Client: The target is the UPF0215 protein DRJ69_04765 from the TACK group: MAGSATSYRNAHNLAVLSIEGGSLPGGFKVKGSKAALLGVLMRRFRVEDLSWRLVDVDGLDGTEKALELASELAPCDIVMLGGVSYAGFNLIDPVRLTEKLGRPVVVVVEERPDNEAVRAALIKHFEDWEERWRVFEELASRSPIVEVKPREGGPVYVEAVGMPIVEAEAIVKELTKWGRTPEPLRAARLLVKGVSRSLLKKLLSSDR

My starting nanobody is: EVQLVESGGGLVQAGGSLRLSCVASGIPISNGFMAWYRQPPGNERDWVATISDWRISYADSVKGRFTVSRDNAKNTLYLQMNSLEPEDTATYYCWDARGLIWGQGTLVTVSS

The two are predicted to dock like this:
């Protein structure tokens, strides 16, 4: 039986910090490249604040940059991620975020995670694959994957750390107004495209 | 060490009430999501209710009959169960999401 809506606070009233990654055109195909990581604070379907950081493509700084964004945009009630892989395999670790922030983290993806395929890709491309793999392994040990079917579009897949999965499912349903993407993530995806384009213009002009 | 200890289970007639307690040690109950689950005989564990600083929610099967609450000073989570039905017969578990920690359970038997 799926959980029902809360009687204490509706998900609309939660301060949701969403984090999304962008790329510069051609960005993460070049070692040493940077990409934007955007944090957006939303309440009642309104963007209340935002900030961004640069992360290294395929680097190891994703989690620390996410923590910096969460600190700058605090307080939030929950963190919502559109996945754990950013700028290639620069990862944001939901378990570490929950531990450091004391706030739940909800991960929402549009395709069912295939951890065996992820592991194979990490082994193939990274000498430090075990460190990167641990992020996926730890998340899988803390949360089942739950399929959430919206009224339109395909399903999304939800994992959560720091809250029961039935609550995360309910929150995702409550925050999804159109299509299958929760509004905090949809807003962050649109906004990070703009930030990424502006960064590209700056980078191209600086080398003249 | 973090521990969760449930108590208050027992035998009760249909229509009756029970109050379950879950005493937490090693972790404050005020900062996170805590929940009650139950495992009916021969079945899997089912979610019952959740409480945190900002959210209280219930499974549809218990809504209106069960109330979750907590006393931060006693570091204790409660489940008030009213209008009990035989279908509520189960071992009830307290759960803490931060440490993925379960209590040992307390048996509730509702006779018809």

How does it sit?

Consultant: The structures here are model-generated, and all binding effects are predicted from them rather than measured. Numbering is sequential along each chain.

Binder Thr50, Arg55 and Ser57 in CDR2 converge on target Glu167, while binder Trp54 lies against target Arg9, Leu14 and Pro104. Binder Phe33 in CDR1 and Trp95 and Ala97 in CDR3 cover the target loop from Gly162 to Pro164.

Client: That is our template. The first mutant swaps binder aspartate 53 to leucine, arginine 55 to tyrosine, serine 57 to tyrosine and alanine 59 to glycine. Arg55 salt-bridges target Glu167 and Glu174, Ser57 hydrogen-bonds Glu167, and the others lack steady contacts. Is this likely to harm binding?

Consultant: Yes, likely harmful. No reliable pose emerges, though losing the glutamates' partners is a plausible cause.

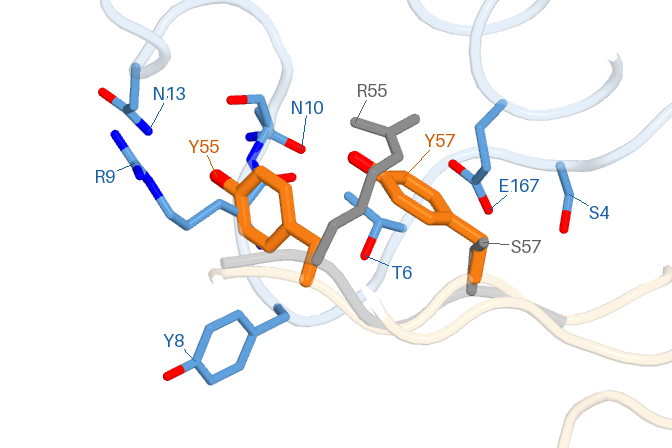
Arginine 55 to tyrosine and serine 57 to tyrosine are overlaid on the template pose near target Arg9 and Glu167, with old side chains gray, new ones orange and target residues blue. Here and below, any dashes link polar atoms that lie close in one sampled model; the text goes by what most predictions agree on, which may be fewer bonds.

Client: Binder Leu100 rests against target Arg142. Does leucine 100 to aspartate enhance affinity?

Consultant: Yes, predicted affinity is enhanced. Aspartate keeps the contact and adds a salt bridge, so complementary charge probably helps. This becomes the template.

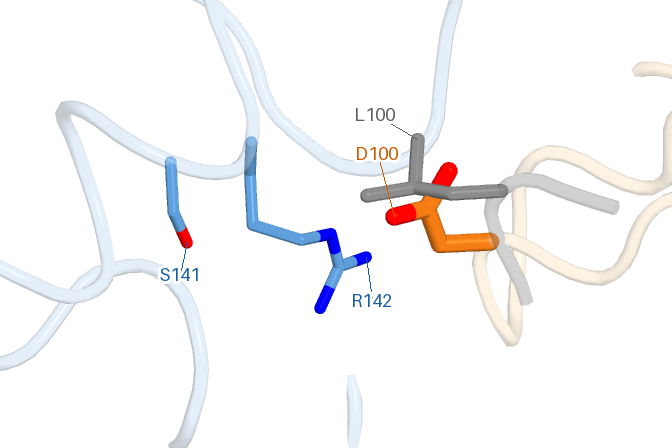
Leucine 100 to aspartate is shown beside target Ser141 and Arg142.

Client: Next are tryptophan 54 to isoleucine, serine 57 to tyrosine, tryptophan 95 to isoleucine and alanine 97 to asparagine. Trp54 touches target Arg9, Leu14 and Ile171, Ser57 bonds to target Glu167, and the others cover the target's Met163 loop. Does this damage the interface?

Consultant: Yes, binding likely suffers badly. The pose is uncertain, but removing two tryptophans may sacrifice considerable packing.

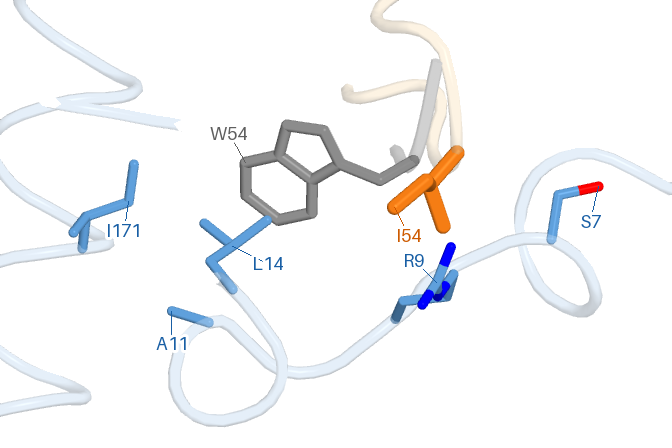
Tryptophan 54 to isoleucine is overlaid on the template pose near target Arg9, Leu14 and Ile171.

Client: Take arginine 55 to tryptophan, tyrosine 58 to isoleucine, arginine 98 to threonine and aspartate 100 to serine. Arg55 and Asp100 form salt bridges, while the others only graze the target. Would this disrupt binding?

Consultant: Yes, severe disruption is predicted, without a dependable pose. Neutral replacements cannot keep those bridges, which may explain it.

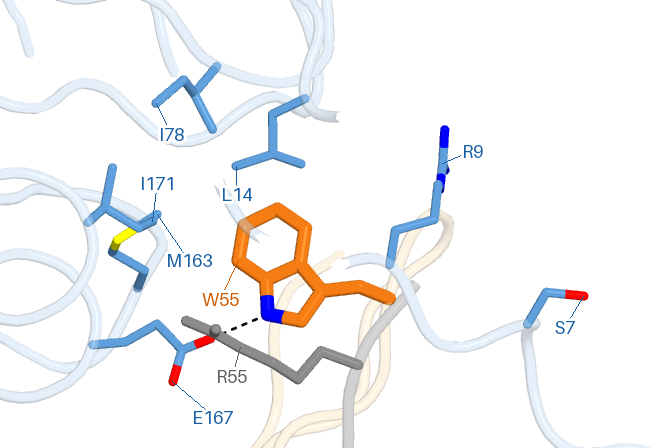
Arginine 55 to tryptophan appears with target Arg9, Glu167 and Ile171.

Client: Binder Thr50 touches target Pro164 and hydrogen-bonds Glu167. Label threonine 50 to aspartate as gain, loss or neutral.

Consultant: A large predicted loss. The new contacts are unresolved, but aspartate would probably repel Glu167.

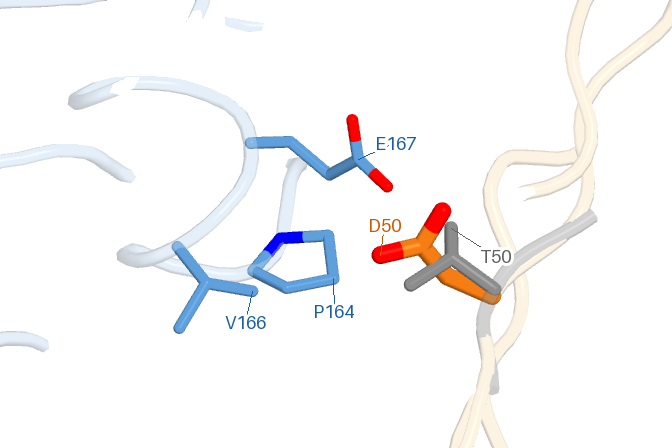
Threonine 50 to aspartate is overlaid on the template pose near target Pro164 and Glu167.

Client: Consider threonine 50 to leucine, serine 57 to glutamate, arginine 98 to tyrosine and aspartate 100 to alanine. Thr50 and Ser57 bond to target Glu167; Arg98 brushes target Arg142, which Asp100 bridges. Harmful or helpful?

Consultant: Very harmful, the prediction suggests, with no trustworthy pose. Lost polar partners and another negative charge near Glu167 could both contribute.

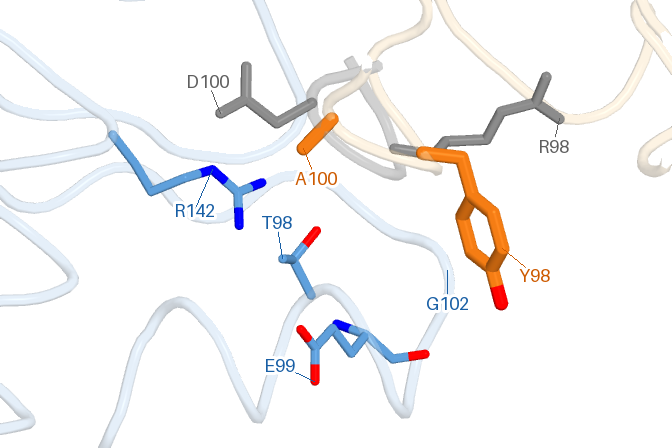
Arginine 98 to tyrosine and aspartate 100 to alanine are overlaid on the template pose near target Gly102 and Arg142.

Client: Binder Phe33 lies against target Pro104, Met163, Pro164 and Glu167. Is phenylalanine 33 to tryptophan likely to be harmful?

Consultant: No, likely very beneficial, and it joins the template. The pose shifts, and Trp33 keeps those contacts except Pro104. Its broader ring may fit the loop better, though the contacts alone don't explain so large a gain.

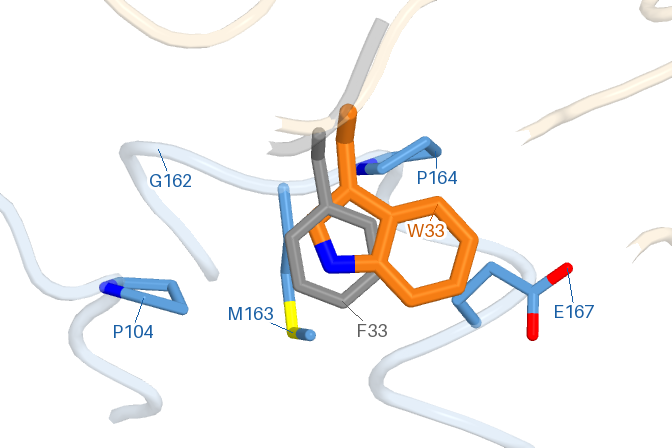
Phenylalanine 33 to tryptophan is shown with target Met163, Pro164 and Glu167.

Client: Now tryptophan 33 to tyrosine, arginine 55 to lysine, alanine 97 to valine and glycine 99 to tyrosine. Trp33 and Ala97 cover the target's Met163 loop, Arg55 holds both glutamates and target Arg9's backbone, and Gly99 grazes target Arg142. Is affinity enhanced?

Consultant: No, predicted affinity is greatly diminished, and the pose is unclear. Tyrosine's smaller ring and lysine's more limited hydrogen bonding might matter, but no swap is isolated.

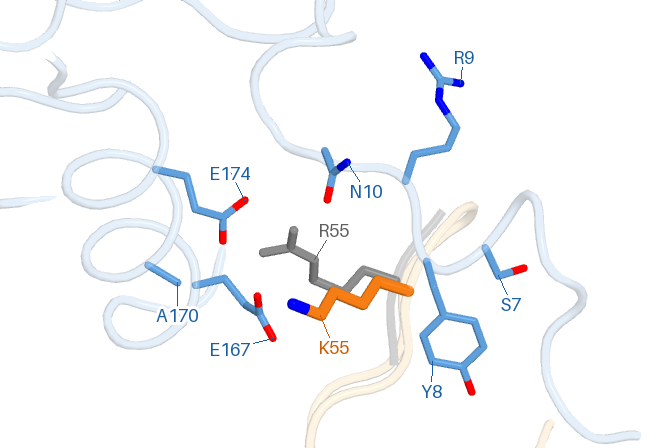
Arginine 55 to lysine is overlaid on the template pose near target Arg9, Glu167 and Glu174.

Client: What about glycine 32 to histidine, tryptophan 95 to tyrosine, alanine 97 to serine and aspartate 100 to asparagine? Gly32 has no steady contact, Trp95 and Ala97 cover that same loop, and Asp100 bridges target Arg142. Can you tell me whether the interface is damaged?

Consultant: It isn't; binding likely benefits, and all four enter the template. Ser97 keeps the loop contacts and gains a backbone hydrogen bond to Arg142, while Trp33 regains target Pro104. Asn100 touches Arg142 without the salt bridge, and His32 and Tyr95 make no steady contact. The gains presumably outweigh the losses, but no single swap can take credit.

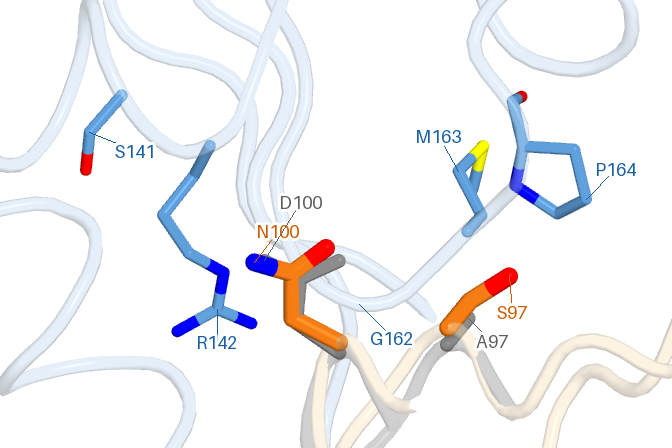
Alanine 97 to serine and aspartate 100 to asparagine appear with target Arg142, Gly162 and Met163.

Client: Try aspartate 53 to serine, tryptophan 54 to tyrosine, serine 97 to glutamine and asparagine 100 to isoleucine. Asp53 lacks steady contacts, Trp54 covers target Arg9 through Ala11, Leu14 and Ile171, and the others meet target Arg142. Would binding be disrupted?

Consultant: Yes, modelled binding weakens. The pose shifts, and binder Tyr54, Tyr95 and Gln97 gain hydrogen bonds to the target backbone. However, Tyr54 loses target Ile171, Gln97 loses Arg142 and Trp33 loses Pro164, which perhaps costs more.

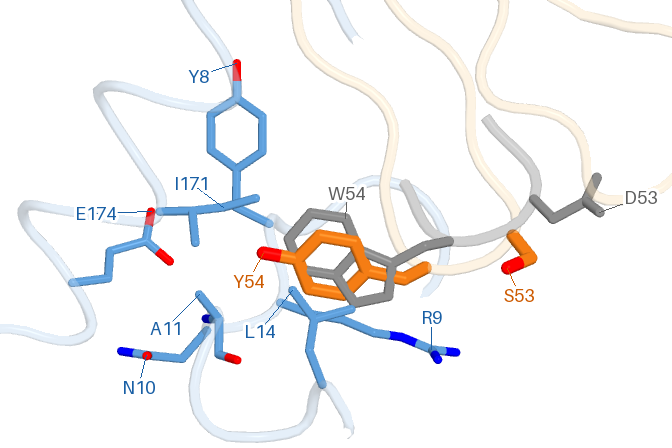
Tryptophan 54 to tyrosine and aspartate 53 to serine appear with target Arg9, Ala11 and Ile171.

Client: Another mutant combines threonine 50 to arginine, arginine 55 to histidine, serine 97 to phenylalanine and glycine 99 to glutamine. Thr50 and Arg55 engage target Glu167; Ser97 bonds to target Arg142, which Gly99 brushes. Gain, loss or neutral?

Consultant: A large computed loss. In a shifted pose, His55 hydrogen-bonds Glu167, but both glutamate salt bridges disappear and Arg50 misses Glu167. A new bridge from binder Asp53 to target Arg103 apparently cannot compensate.

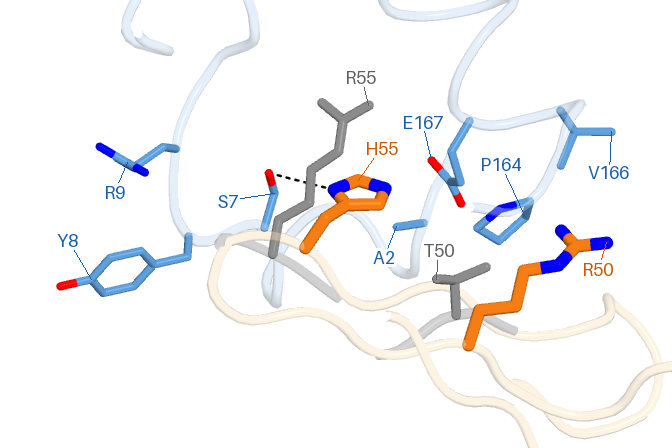
Arginine 55 to histidine and threonine 50 to arginine appear with target Pro164 and Glu167.

Client: Besides its Arg142 bond, binder Ser97 touches target Gly162 and Met163. Is serine 97 to valine harmful or helpful?

Consultant: Very harmful, by prediction. Val97 adds target Pro164 but loses the bond, and binder Trp33, Trp54 and Arg55 each lose a contact. A branched side chain may crowd the loop and unsettle the wider interface.

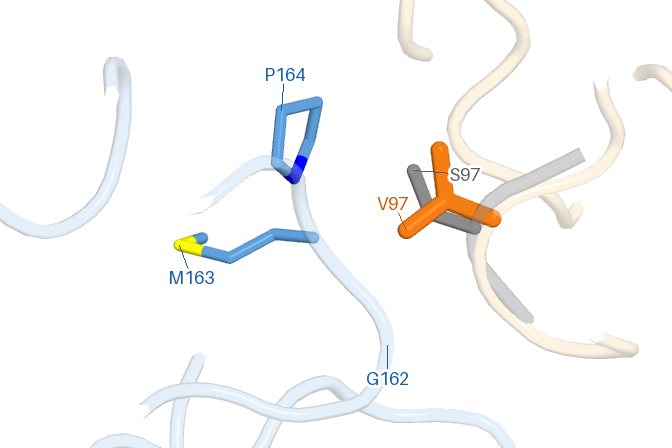
Serine 97 to valine is shown beside target Gly162, Met163 and Pro164.

Client: Next come histidine 32 to glycine, tryptophan 33 to phenylalanine, arginine 55 to glycine and asparagine 100 to leucine. His32 has no steady partner; the others meet the target's Met163 loop, glutamates and Arg142, respectively. Likely harmful?

Consultant: Yes, likely very harmful, with no reliable pose. Undoing the favorable tryptophan swap and deleting Arg55's side chain are plausible causes.

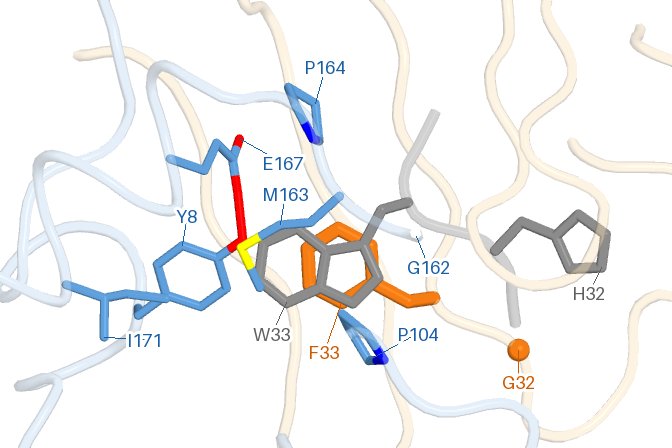
Tryptophan 33 to phenylalanine and histidine 32 to glycine appear with target Pro104, Met163 and Pro164.

Client: Returning to binder Ser97, against target Gly162 and Met163, does serine 97 to leucine enhance affinity?

Consultant: No, expected affinity falls sharply. Its placement is uncertain, but as with valine, limited room is a reasonable inference.

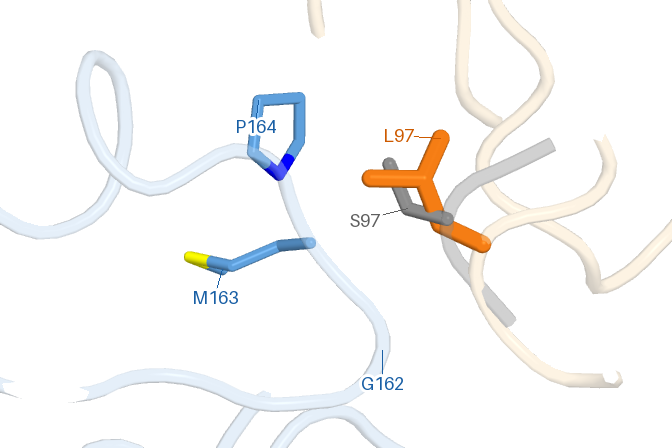
Serine 97 to leucine is shown with target Gly162, Met163 and Pro164.

Client: Binder Gly99 only skims target Arg142. Does glycine 99 to arginine damage the interface?

Consultant: No, binding likely holds about level, so the template stays. Arg99 finds no steady partner. Binder Ser97 loses its Arg142 bond, suggesting that this bond alone isn't decisive.

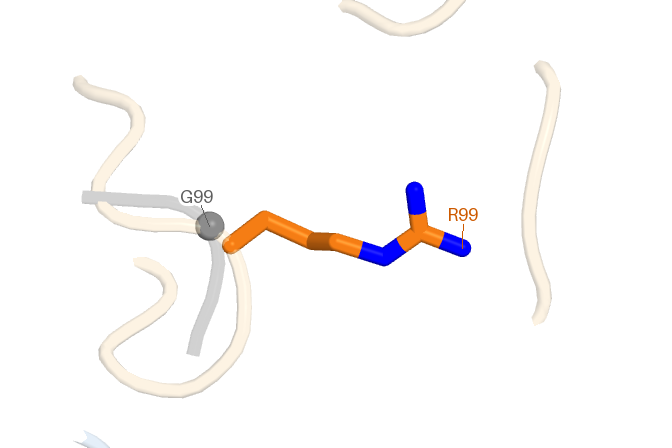
Glycine 99 to arginine is shown with no target residue close enough to draw.

Client: Consider aspartate 53 to asparagine, tryptophan 54 to tyrosine, arginine 55 to tyrosine and serine 57 to phenylalanine. Asp53 lacks steady contacts, Trp54 covers the target's Leu14 patch, and the others hold target Glu167. Would this disrupt binding?

Consultant: Yes, predicted binding is heavily disrupted. No clear pose emerges, possibly because Glu167 loses two partners.

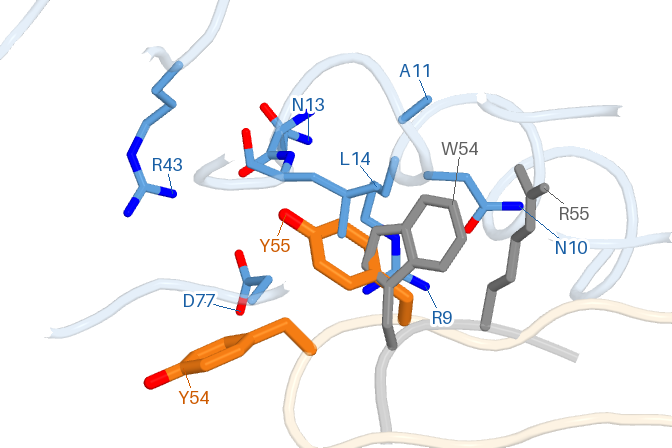
Arginine 55 to tyrosine and tryptophan 54 to tyrosine appear with target Arg9, Ala11 and Leu14.

Client: How would you label threonine 50 to leucine alone, given threonine's contacts with target Pro164 and Glu167?

Consultant: A large predicted loss, with unresolved contacts. Leucine's side chain cannot hydrogen-bond Glu167; together with the aspartate result, this suggests a need for a small, neutral donor.

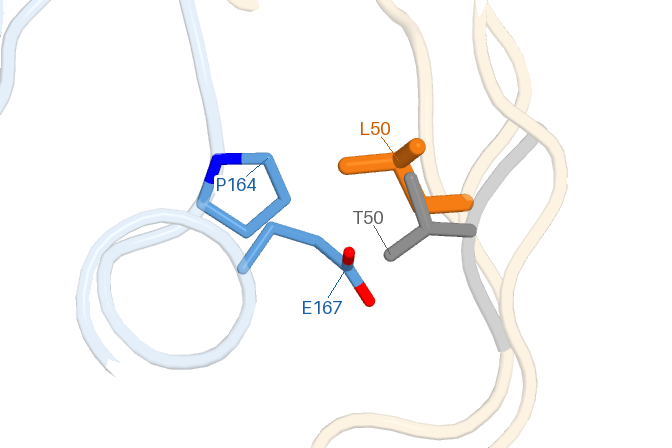
Threonine 50 to leucine is shown with target Pro164 and Glu167.

Client: Take tryptophan 54 to phenylalanine, arginine 55 to histidine, serine 97 to glycine and arginine 98 to lysine. Trp54 covers the target's Leu14 patch, Arg55 bridges the glutamates, and the others make backbone bonds to target Arg142. Harmful or helpful?

Consultant: Very harmful in the prediction, without a dependable pose. A smaller ring and lost salt bridges may be responsible.

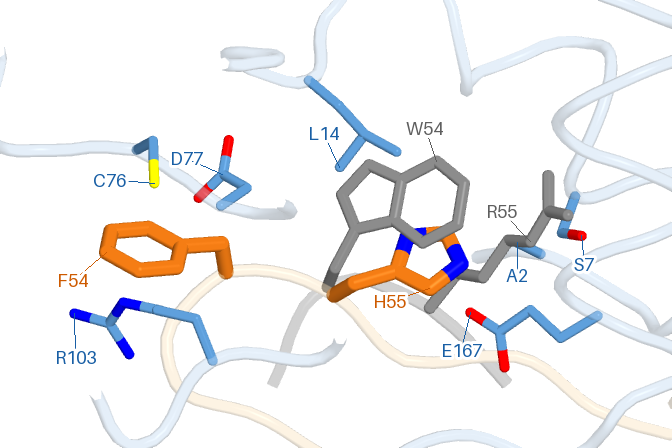
Arginine 55 to histidine and tryptophan 54 to phenylalanine appear with target Leu14 and Glu167.

Client: Which design is best overall?

Consultant: The current template: EVQLVESGGGLVQAGGSLRLSCVASGIPISNHWMAWYRQPPGNERDWVATISDWRISYADSVKGRFTVSRDNAKNTLYLQMNSLEPEDTATYYCYDSRGNIWGQGTLVTVSS

It carries glycine 32 to histidine, phenylalanine 33 to tryptophan, tryptophan 95 to tyrosine, alanine 97 to serine and leucine 100 to asparagine. Its interface is confidently modelled, and its predicted binding is far better than the starting design's.

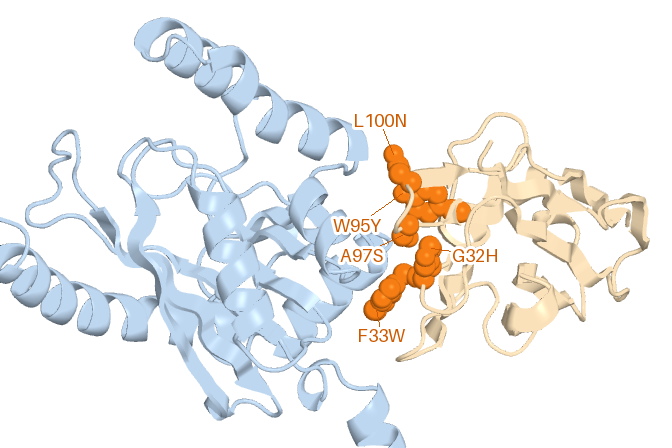
The final complex shows the target in pale blue, the binder in pale orange and the changed side chains as orange spheres.

Client: So what does this target want?

Consultant: The predictions favor polar partners for target Glu167: binder Thr50 and Ser57 as hydroxyl donors, and Arg55, which also bridges target Glu174. They favor broad aromatic rings, with binder Trp33 on target Met163 and Pro164, and binder Trp54 against target Leu14 and Ile171. The case for positions 54, 55 and 57 is less direct, since they change only in combinations.

In CDR3, they favor a small residue at 97 and aspartate or asparagine at 100, facing target Arg142. Avoid acidic or bulky hydrophobic residues at 50, branched or large ones at 97, and combinations that strip the target's glutamates of their partners.